User: A helix-borne histidine sits among acidic and hydrophobic residues at a site on my target, an Imm41 family immunity protein from Paraburkholderia tropica.

The target is: MTENMNPRVVIEQNCSWCEAFSETSFVSILHEDGLWQREQYWLLEWAVCNLISNAVEHADVCAPIFQIFSRTIGLICSHLDSNDLFEIKNLERDDVYAFRDRIQIVFEGFFLKRLPKNALFDELNPLLPKDGS

The starting minibinder is: MDRFARLREALREILGDEYGEFMAQFGHNLPSQADYIKYYARKLGKKLSDDETDDLIVKLFKVVEEEKKKGNVSYDDFMKLLREVVKEAAKQ

Folding the sequences together gives this model.
């Protein structure tokens, strides 16, 4: 894969406050269709990690990054609430727990300037370099 | 008063005793729904104010309430109704 995506654009595509907000983004598809599309999640996670690594000024992405985290965690909570009709249709329960923990580690890492290690996770993000490489 | 506090009060008025059940089933993120409605309207060439958006949320829940009288309303059905309400508003 040779996507020359700007990580800032990927963040904006997932944030409903932004003009670039896209109906094909991870957040949009999760919210509208109840589908955790792994490829779109990997792209979002890549963007967060890339912004950590490159030490680019990020003041204008802090709020969007928090909104994406907050909205995604909110939808996971809805899925786990037996009274809520929202369902993540393509994840098993253990996958939901794993992604919940994963997104917390990754997004907290943005604010802590901490890159996550692949060893923490069951699934590898194919867009990220391997640990220790 | 906070915008979404006013919206919740309006929803309590129209839904009555069913408010708690409706919020549990469909109301899990009103700010997110408001943002989505604005996005859909913009795609259709209509720029909505916050007040217009919140009025559409109230209309949406009235429509959902009526549909629940006919049978179960799934989350997919709720999203279809949301899009229909926005499409109708965009014709103005």

How do they meet?

Advisor: All structures and binding effects here are computed predictions, not laboratory measurements. The binder's helix 2 lies against the target's Asp84 and Leu85. Helix 3 reaches target Phe21, Glu23, His31, Glu32 and Arg71, while helix 5 spans target His31, Leu85 and Phe86. Each round is compared with the working design, the best so far.

User: Is H28N+N72E worth synthesizing for tighter binding?

Advisor: No, it is predicted to bind far worse. His28 on binder helix 2 rests against target Ser78 and Asp84, while binder loop residue Asn72 has no stable contact. The variant cannot be placed reliably, so contacts cannot explain the loss.

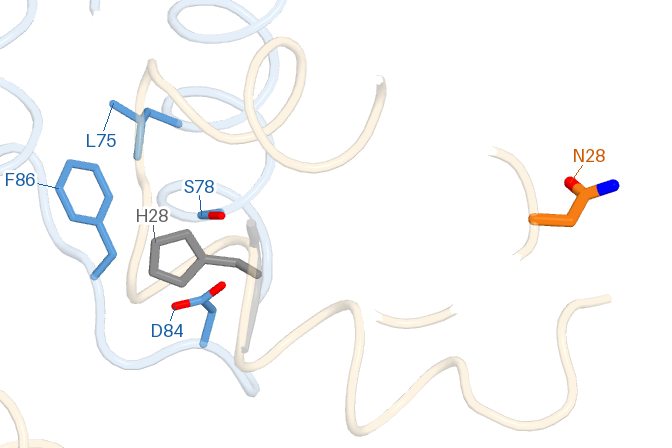
H28N is overlaid on the earlier pose near target Ser78 and Asp84, with the old side chain gray, the new one orange and target residues blue. In every panel, a dashed line is a polar contact in that particular model; a bond that most other predictions lack is treated as absent in the text.

User: Does Q25M+Y39F cost any binding?

Advisor: No, predicted binding holds about level, and the starting design stays. Met25 on binder helix 2 still touches target Leu85, and Phe39 on helix 3 still meets target Phe21 and Glu23. Both positions lose hydrogen bonds to the target's backbone, which seem dispensable here.

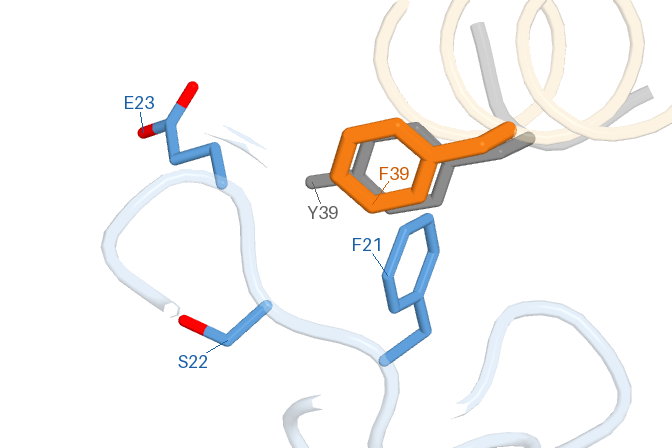
Y39F is shown with target Phe21, Ser22 and Glu23.

User: Is H28D+Y39F worse than the working design?

Advisor: Yes, it is predicted to be far worse, with no dependable placement. Since Y39F is tolerated in the previous round, suspicion falls on binder Asp28, whose charge may repel target Asp84.

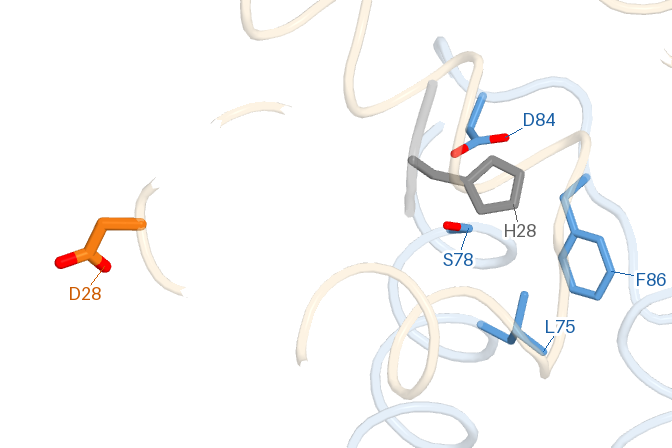
H28D is overlaid on the earlier pose near target Ser78 and Asp84.

User: Is N29I+Q33H worth making?

Advisor: Likely yes: predicted binding improves, and it becomes the working design. Binder loop residue Asn29 only grazes target Arg71, whereas Ile29 nestles against target Leu75 and Phe86. On binder helix 3, His33 touches and hydrogen-bonds to target His31, where Gln33 has no lasting partner. Either the hydrophobic cover or the new bond could account for the gain.

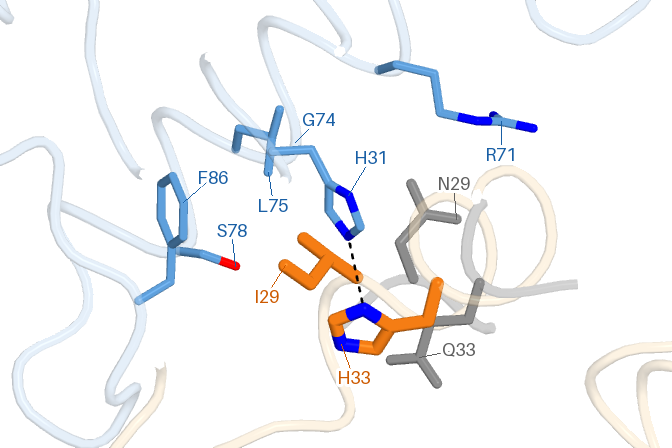
N29I+Q33H is shown with target His31, Arg71, Leu75 and Phe86.

User: Does A24N+Y39I cost us anything?

Advisor: Yes, predicted binding falls. Asn24 on binder helix 2 meets target Asn83 more closely than alanine does, but binder Ile39 keeps target Phe21 and loses Glu23. A branched side chain may span that surface less well than a ring.

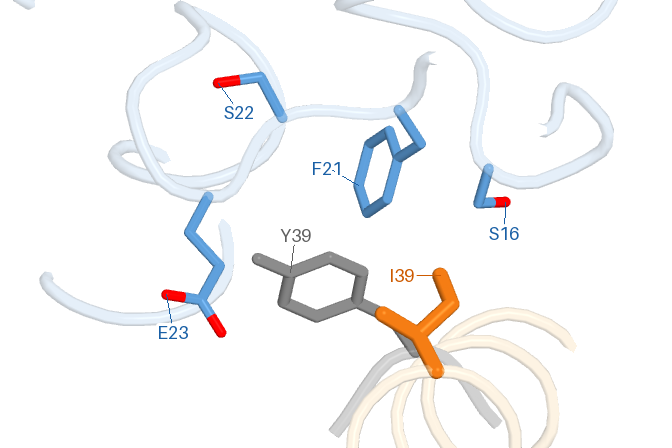
Y39I is shown with target Phe21, Ser22 and Glu23.

User: Is A24Y+V73L+D76F a poorer binder?

Advisor: Yes, it is modelled as worse. Binder position 24 and loop position 73 remain marginal contacts. On helix 5, Phe76 trades aspartate's salt bridge with target Lys89 for contact with that lysine and target Glu32 through Gly34, a polar patch that may suit a ring poorly. Binder His33 also loses its hydrogen bond.

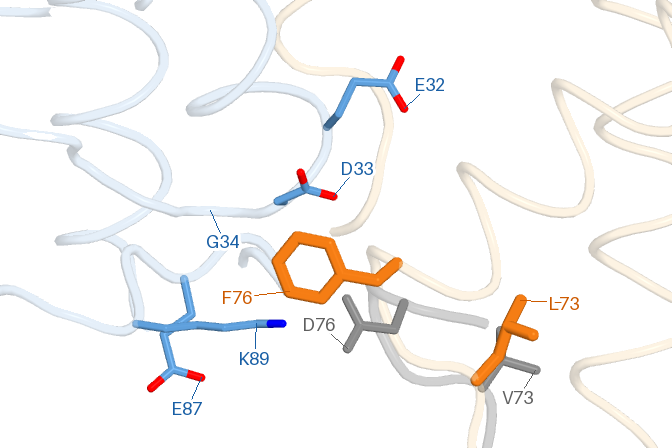
V73L+D76F is shown with target Glu32, Asp33, Gly34 and Lys89.

User: Would H28N+Y36F+T53V merit synthesis?

Advisor: Probably: it is expected to bind better and becomes the working design. Binder Asn28 hydrogen-bonds to target Asp84, where His28 bonds to target Asp81. Phe36 on binder helix 3 keeps tyrosine's contacts with target His31 and Glu32, and position 53 on helix 4 stays off the interface. No single replacement can take the credit. H28N also appears in the first round's large loss, so its companions or background evidently matter.

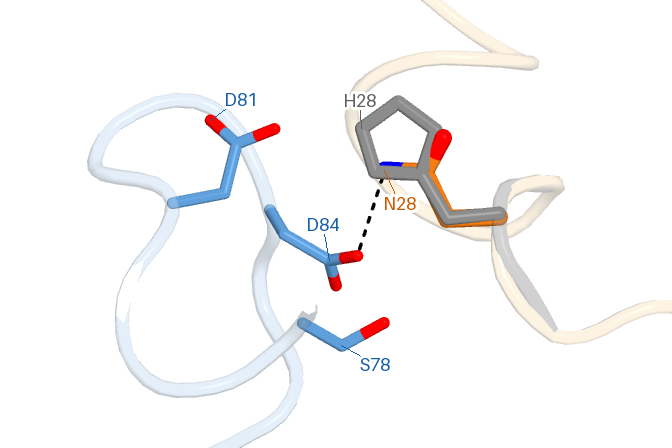
H28N is shown with target Ser78, Asp81 and Asp84.

User: Does Q25K+Y75A sacrifice binding?

Advisor: Yes, the predicted loss is large. Tyr75 on binder helix 5 hydrogen-bonds to the backbone of target His31 and leans on target Leu85 and Phe86; alanine retains only Leu85. Binder Lys25 keeps its backbone bond to that leucine but stops nestling against it. Both changes plausibly uncover hydrophobic surface.

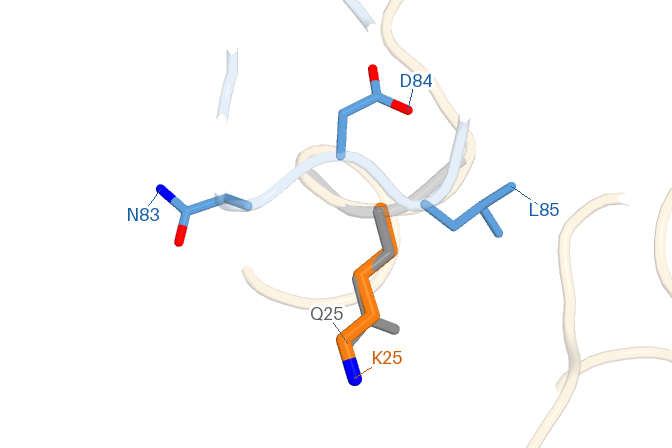
Q25K is shown with target Asn83, Asp84 and Leu85.

User: Is I29M+Y75A+D76N worse than the working design?

Advisor: Yes, far worse in the prediction. Binder Met29 adds target Arg71 and Gly74 to its Leu75 contact, but binder Ala75 merely brushes target Leu85 and Phe86, and Asn76 forfeits the salt bridge to target Lys89. The helix 5 losses may outweigh any gain.

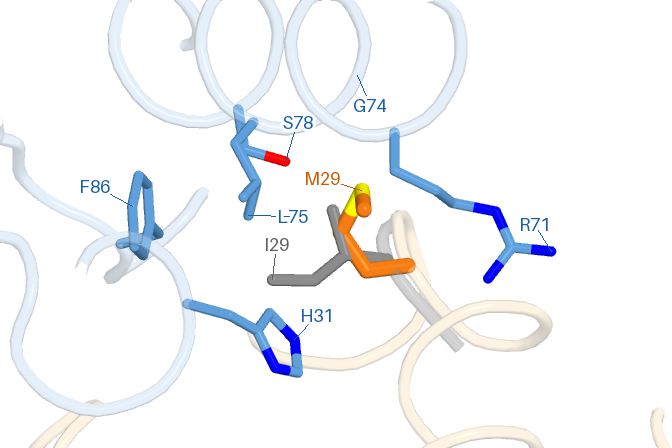
I29M is shown with target Arg71, Gly74 and Leu75.

User: Is Q25D+F36W+Y75M worth synthesizing?

Advisor: No, computed binding is much poorer. Binder Asp25 preserves glutamine's contacts, and Trp36 adds target Glu23, Ser28 and a hydrogen bond to target Glu32. Binder Met75 still covers target Leu85 and Phe86 but lacks tyrosine's hydroxyl for the target His31 backbone. That may matter, though the contacts do not clearly explain so large a drop.

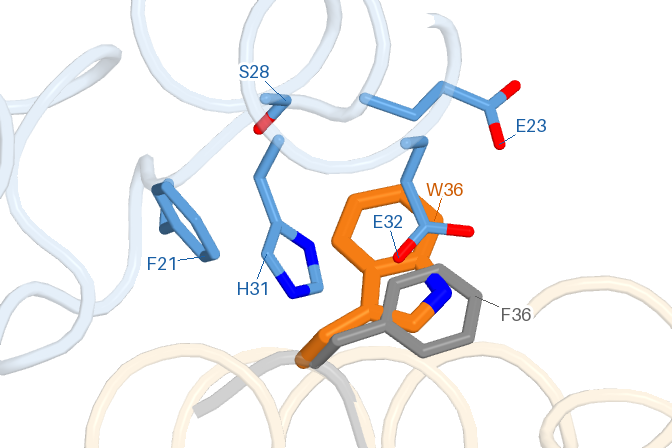
F36W is shown with target Glu23, Ser28, His31 and Glu32.

User: Does Q25M+N28D+P31F carry a cost?

Advisor: Yes, binding is predicted to weaken. Binder Met25 retains its hold on target Leu85, and Phe31 on helix 3 meets target Arg71 more fully than proline does. Binder Asp28, however, exchanges a hydrogen bond for negative charge beside target Asp81 and Asp84, making repulsion a likely contributor.

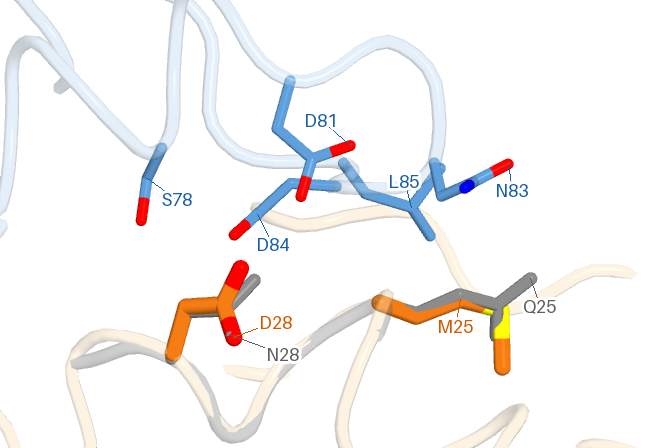
Q25M+N28D is shown with target Asp81, Asp84 and Leu85.

User: Does N28R+S32R bind less well?

Advisor: Yes, much less well, as modelled. Binder Arg28 gains a salt bridge to target Asp81 in place of asparagine's bond to Asp84. On binder helix 3, Arg32 keeps serine's contact with target His31 but brings positive charge beside target Arg71. Repulsion there, or bulk at either position, could be responsible.

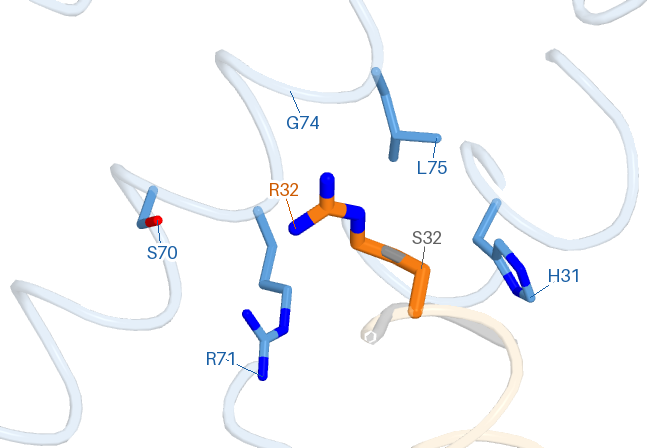
S32R is shown with target His31 and Arg71.

User: Should I make F36Q+Y75K for tighter binding?

Advisor: No, it is expected to bind far worse. Binder Gln36 keeps target His31 but loses Glu32. Binder Lys75 hydrogen-bonds to the backbone of both and still lies along target Leu85 and Phe86. With so much contact preserved, the missing ingredient may be the shape and rigidity of the rings.

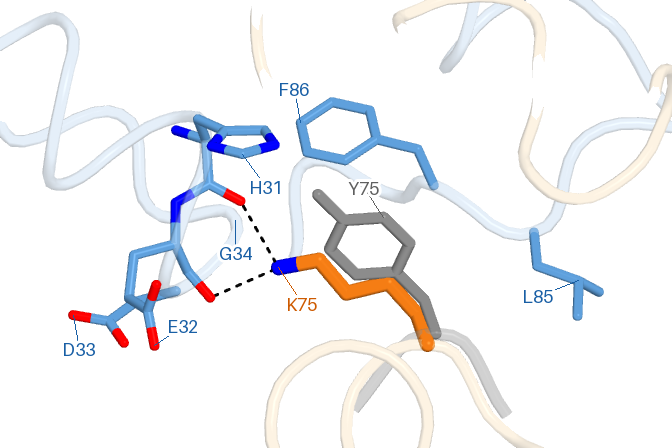
Y75K is shown with target His31, Glu32, Leu85 and Phe86.

User: Do we lose anything with Q25Y+N28R?

Advisor: Yes, predicted binding drops sharply. Binder Tyr25 touches target Asn83 and Leu85 without glutamine's backbone bond, and binder Arg28 forms salt bridges with target Asp81 and Asp84. Meanwhile binder Ser32 and His33 stop resting against target His31, suggesting that the larger side chains disturb the neighboring fit.

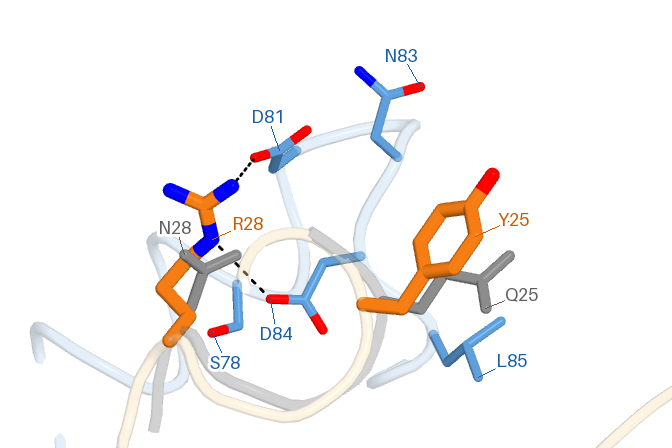
Q25Y+N28R is shown with target Asp81, Asn83, Asp84 and Leu85.

User: Is H33Q+F36N+M79L worse than the working design?

Advisor: Yes, by a wide predicted margin. Binder Gln33 gives up target His31, as does Leu79 on helix 5, which keeps only target Glu32. Binder Tyr75 also loses its hydrogen bond. Binder Asn36 bonds to both target residues, but that apparently cannot replace the close fit around the histidine.

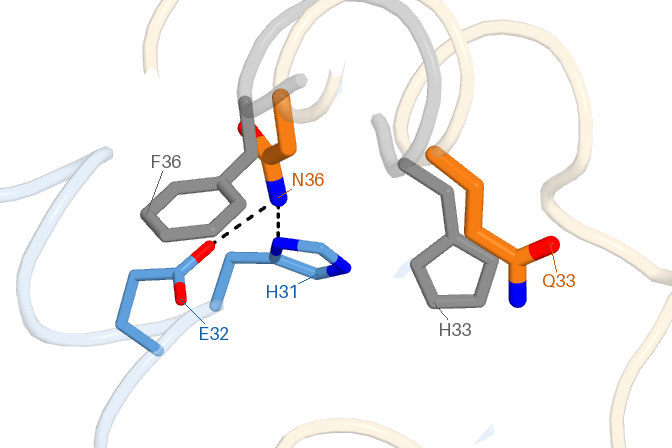
H33Q+F36N is shown with target His31 and Glu32.

User: Is Y40K+V58I worth making?

Advisor: Likely yes: predicted binding improves, and it becomes the working design. Tyr40 on binder helix 3 has no persistent partner, whereas Lys40 forms a salt bridge with target Glu23, and binder Tyr39 gains target Ser22. Position 58 on helix 4 stays off the interface. The charge pair is the plausible cause, though an internal effect of Ile58 is possible.

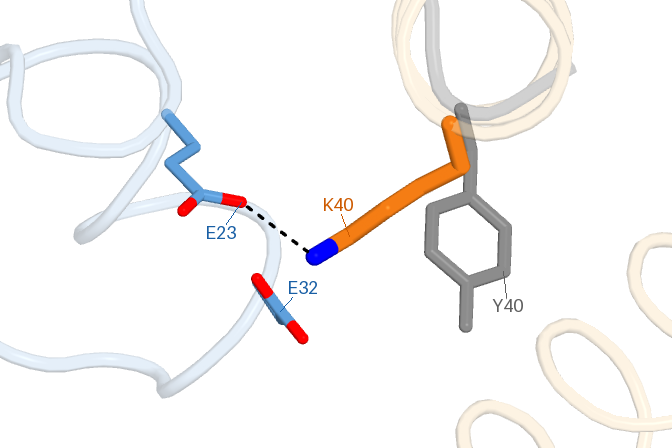
Y40K is shown with target Glu23 and Glu32.

User: Does N28Y+S32E cost any binding?

Advisor: Yes, modelled binding declines. Binder Tyr28 loses the hydrogen bond to target Asp84 and only skims it and Ser78. Binder Glu32 keeps target His31 and adds Arg71 and Leu75, without a salt bridge. The lost bond may outweigh those additions.

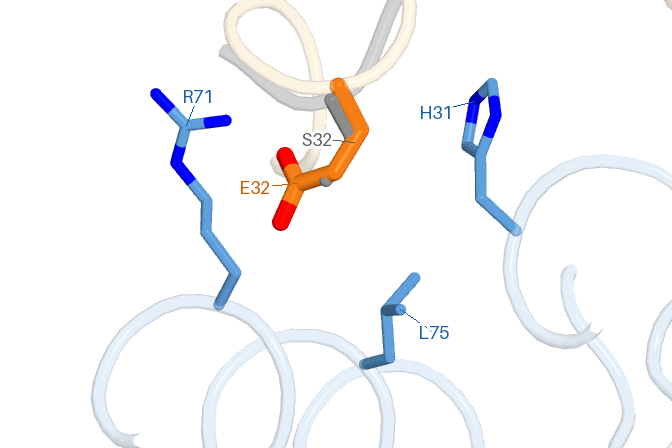
S32E is shown with target His31, Arg71 and Leu75.

User: Which design comes out best overall?

Advisor: The one carrying H28N+N29I+Q33H+Y36F+Y40K+T53V+V58I. It is predicted to bind far better than the start, with a confidently modelled interface.

Its sequence is: MDRFARLREALREILGDEYGEFMAQFGNILPSHADFIKYKARKLGKKLSDDEVDDLIIKLFKVVEEEKKKGNVSYDDFMKLLREVVKEAAKQ

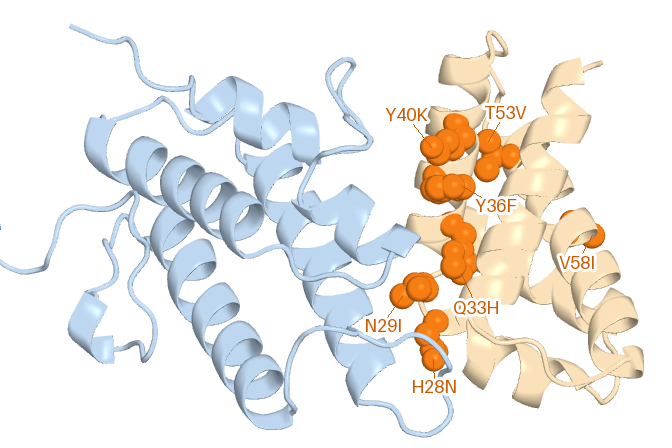
The final complex shows the target in pale blue and the binder in pale orange, with side chains that differ from the start as orange spheres.

User: What does this target want from a binder?

Advisor: The predictions favor surrounding target His31 with binder Ser32, His33, Phe36, Tyr75 and Met79, and covering target Leu75, Leu85 and Phe86 with binder Gln25, Phe26, Ile29 and Tyr75. Tyrosine at 75 serves both patches through its ring and hydroxyl, and every variant replacing it fares far worse.

Around these, they favor a compact, neutral hydrogen-bond donor at binder position 28, an aromatic ring at 39, and complementary charges: binder Asp35, Lys40, Asp76 and Arg83 opposite target Arg71, Glu23, Lys89 and Glu32, respectively.

Because replacements come in groups, individual preferences remain inferences, and binder positions 26, 35 and 83 are never varied. Within those limits, the predictions argue against aspartate, arginine or tyrosine at binder position 28, arginine at 32, polar amides at 36, and giving up the charge at 76. They favor adding contacts while preserving the fit around the target's histidine and hydrophobic patch.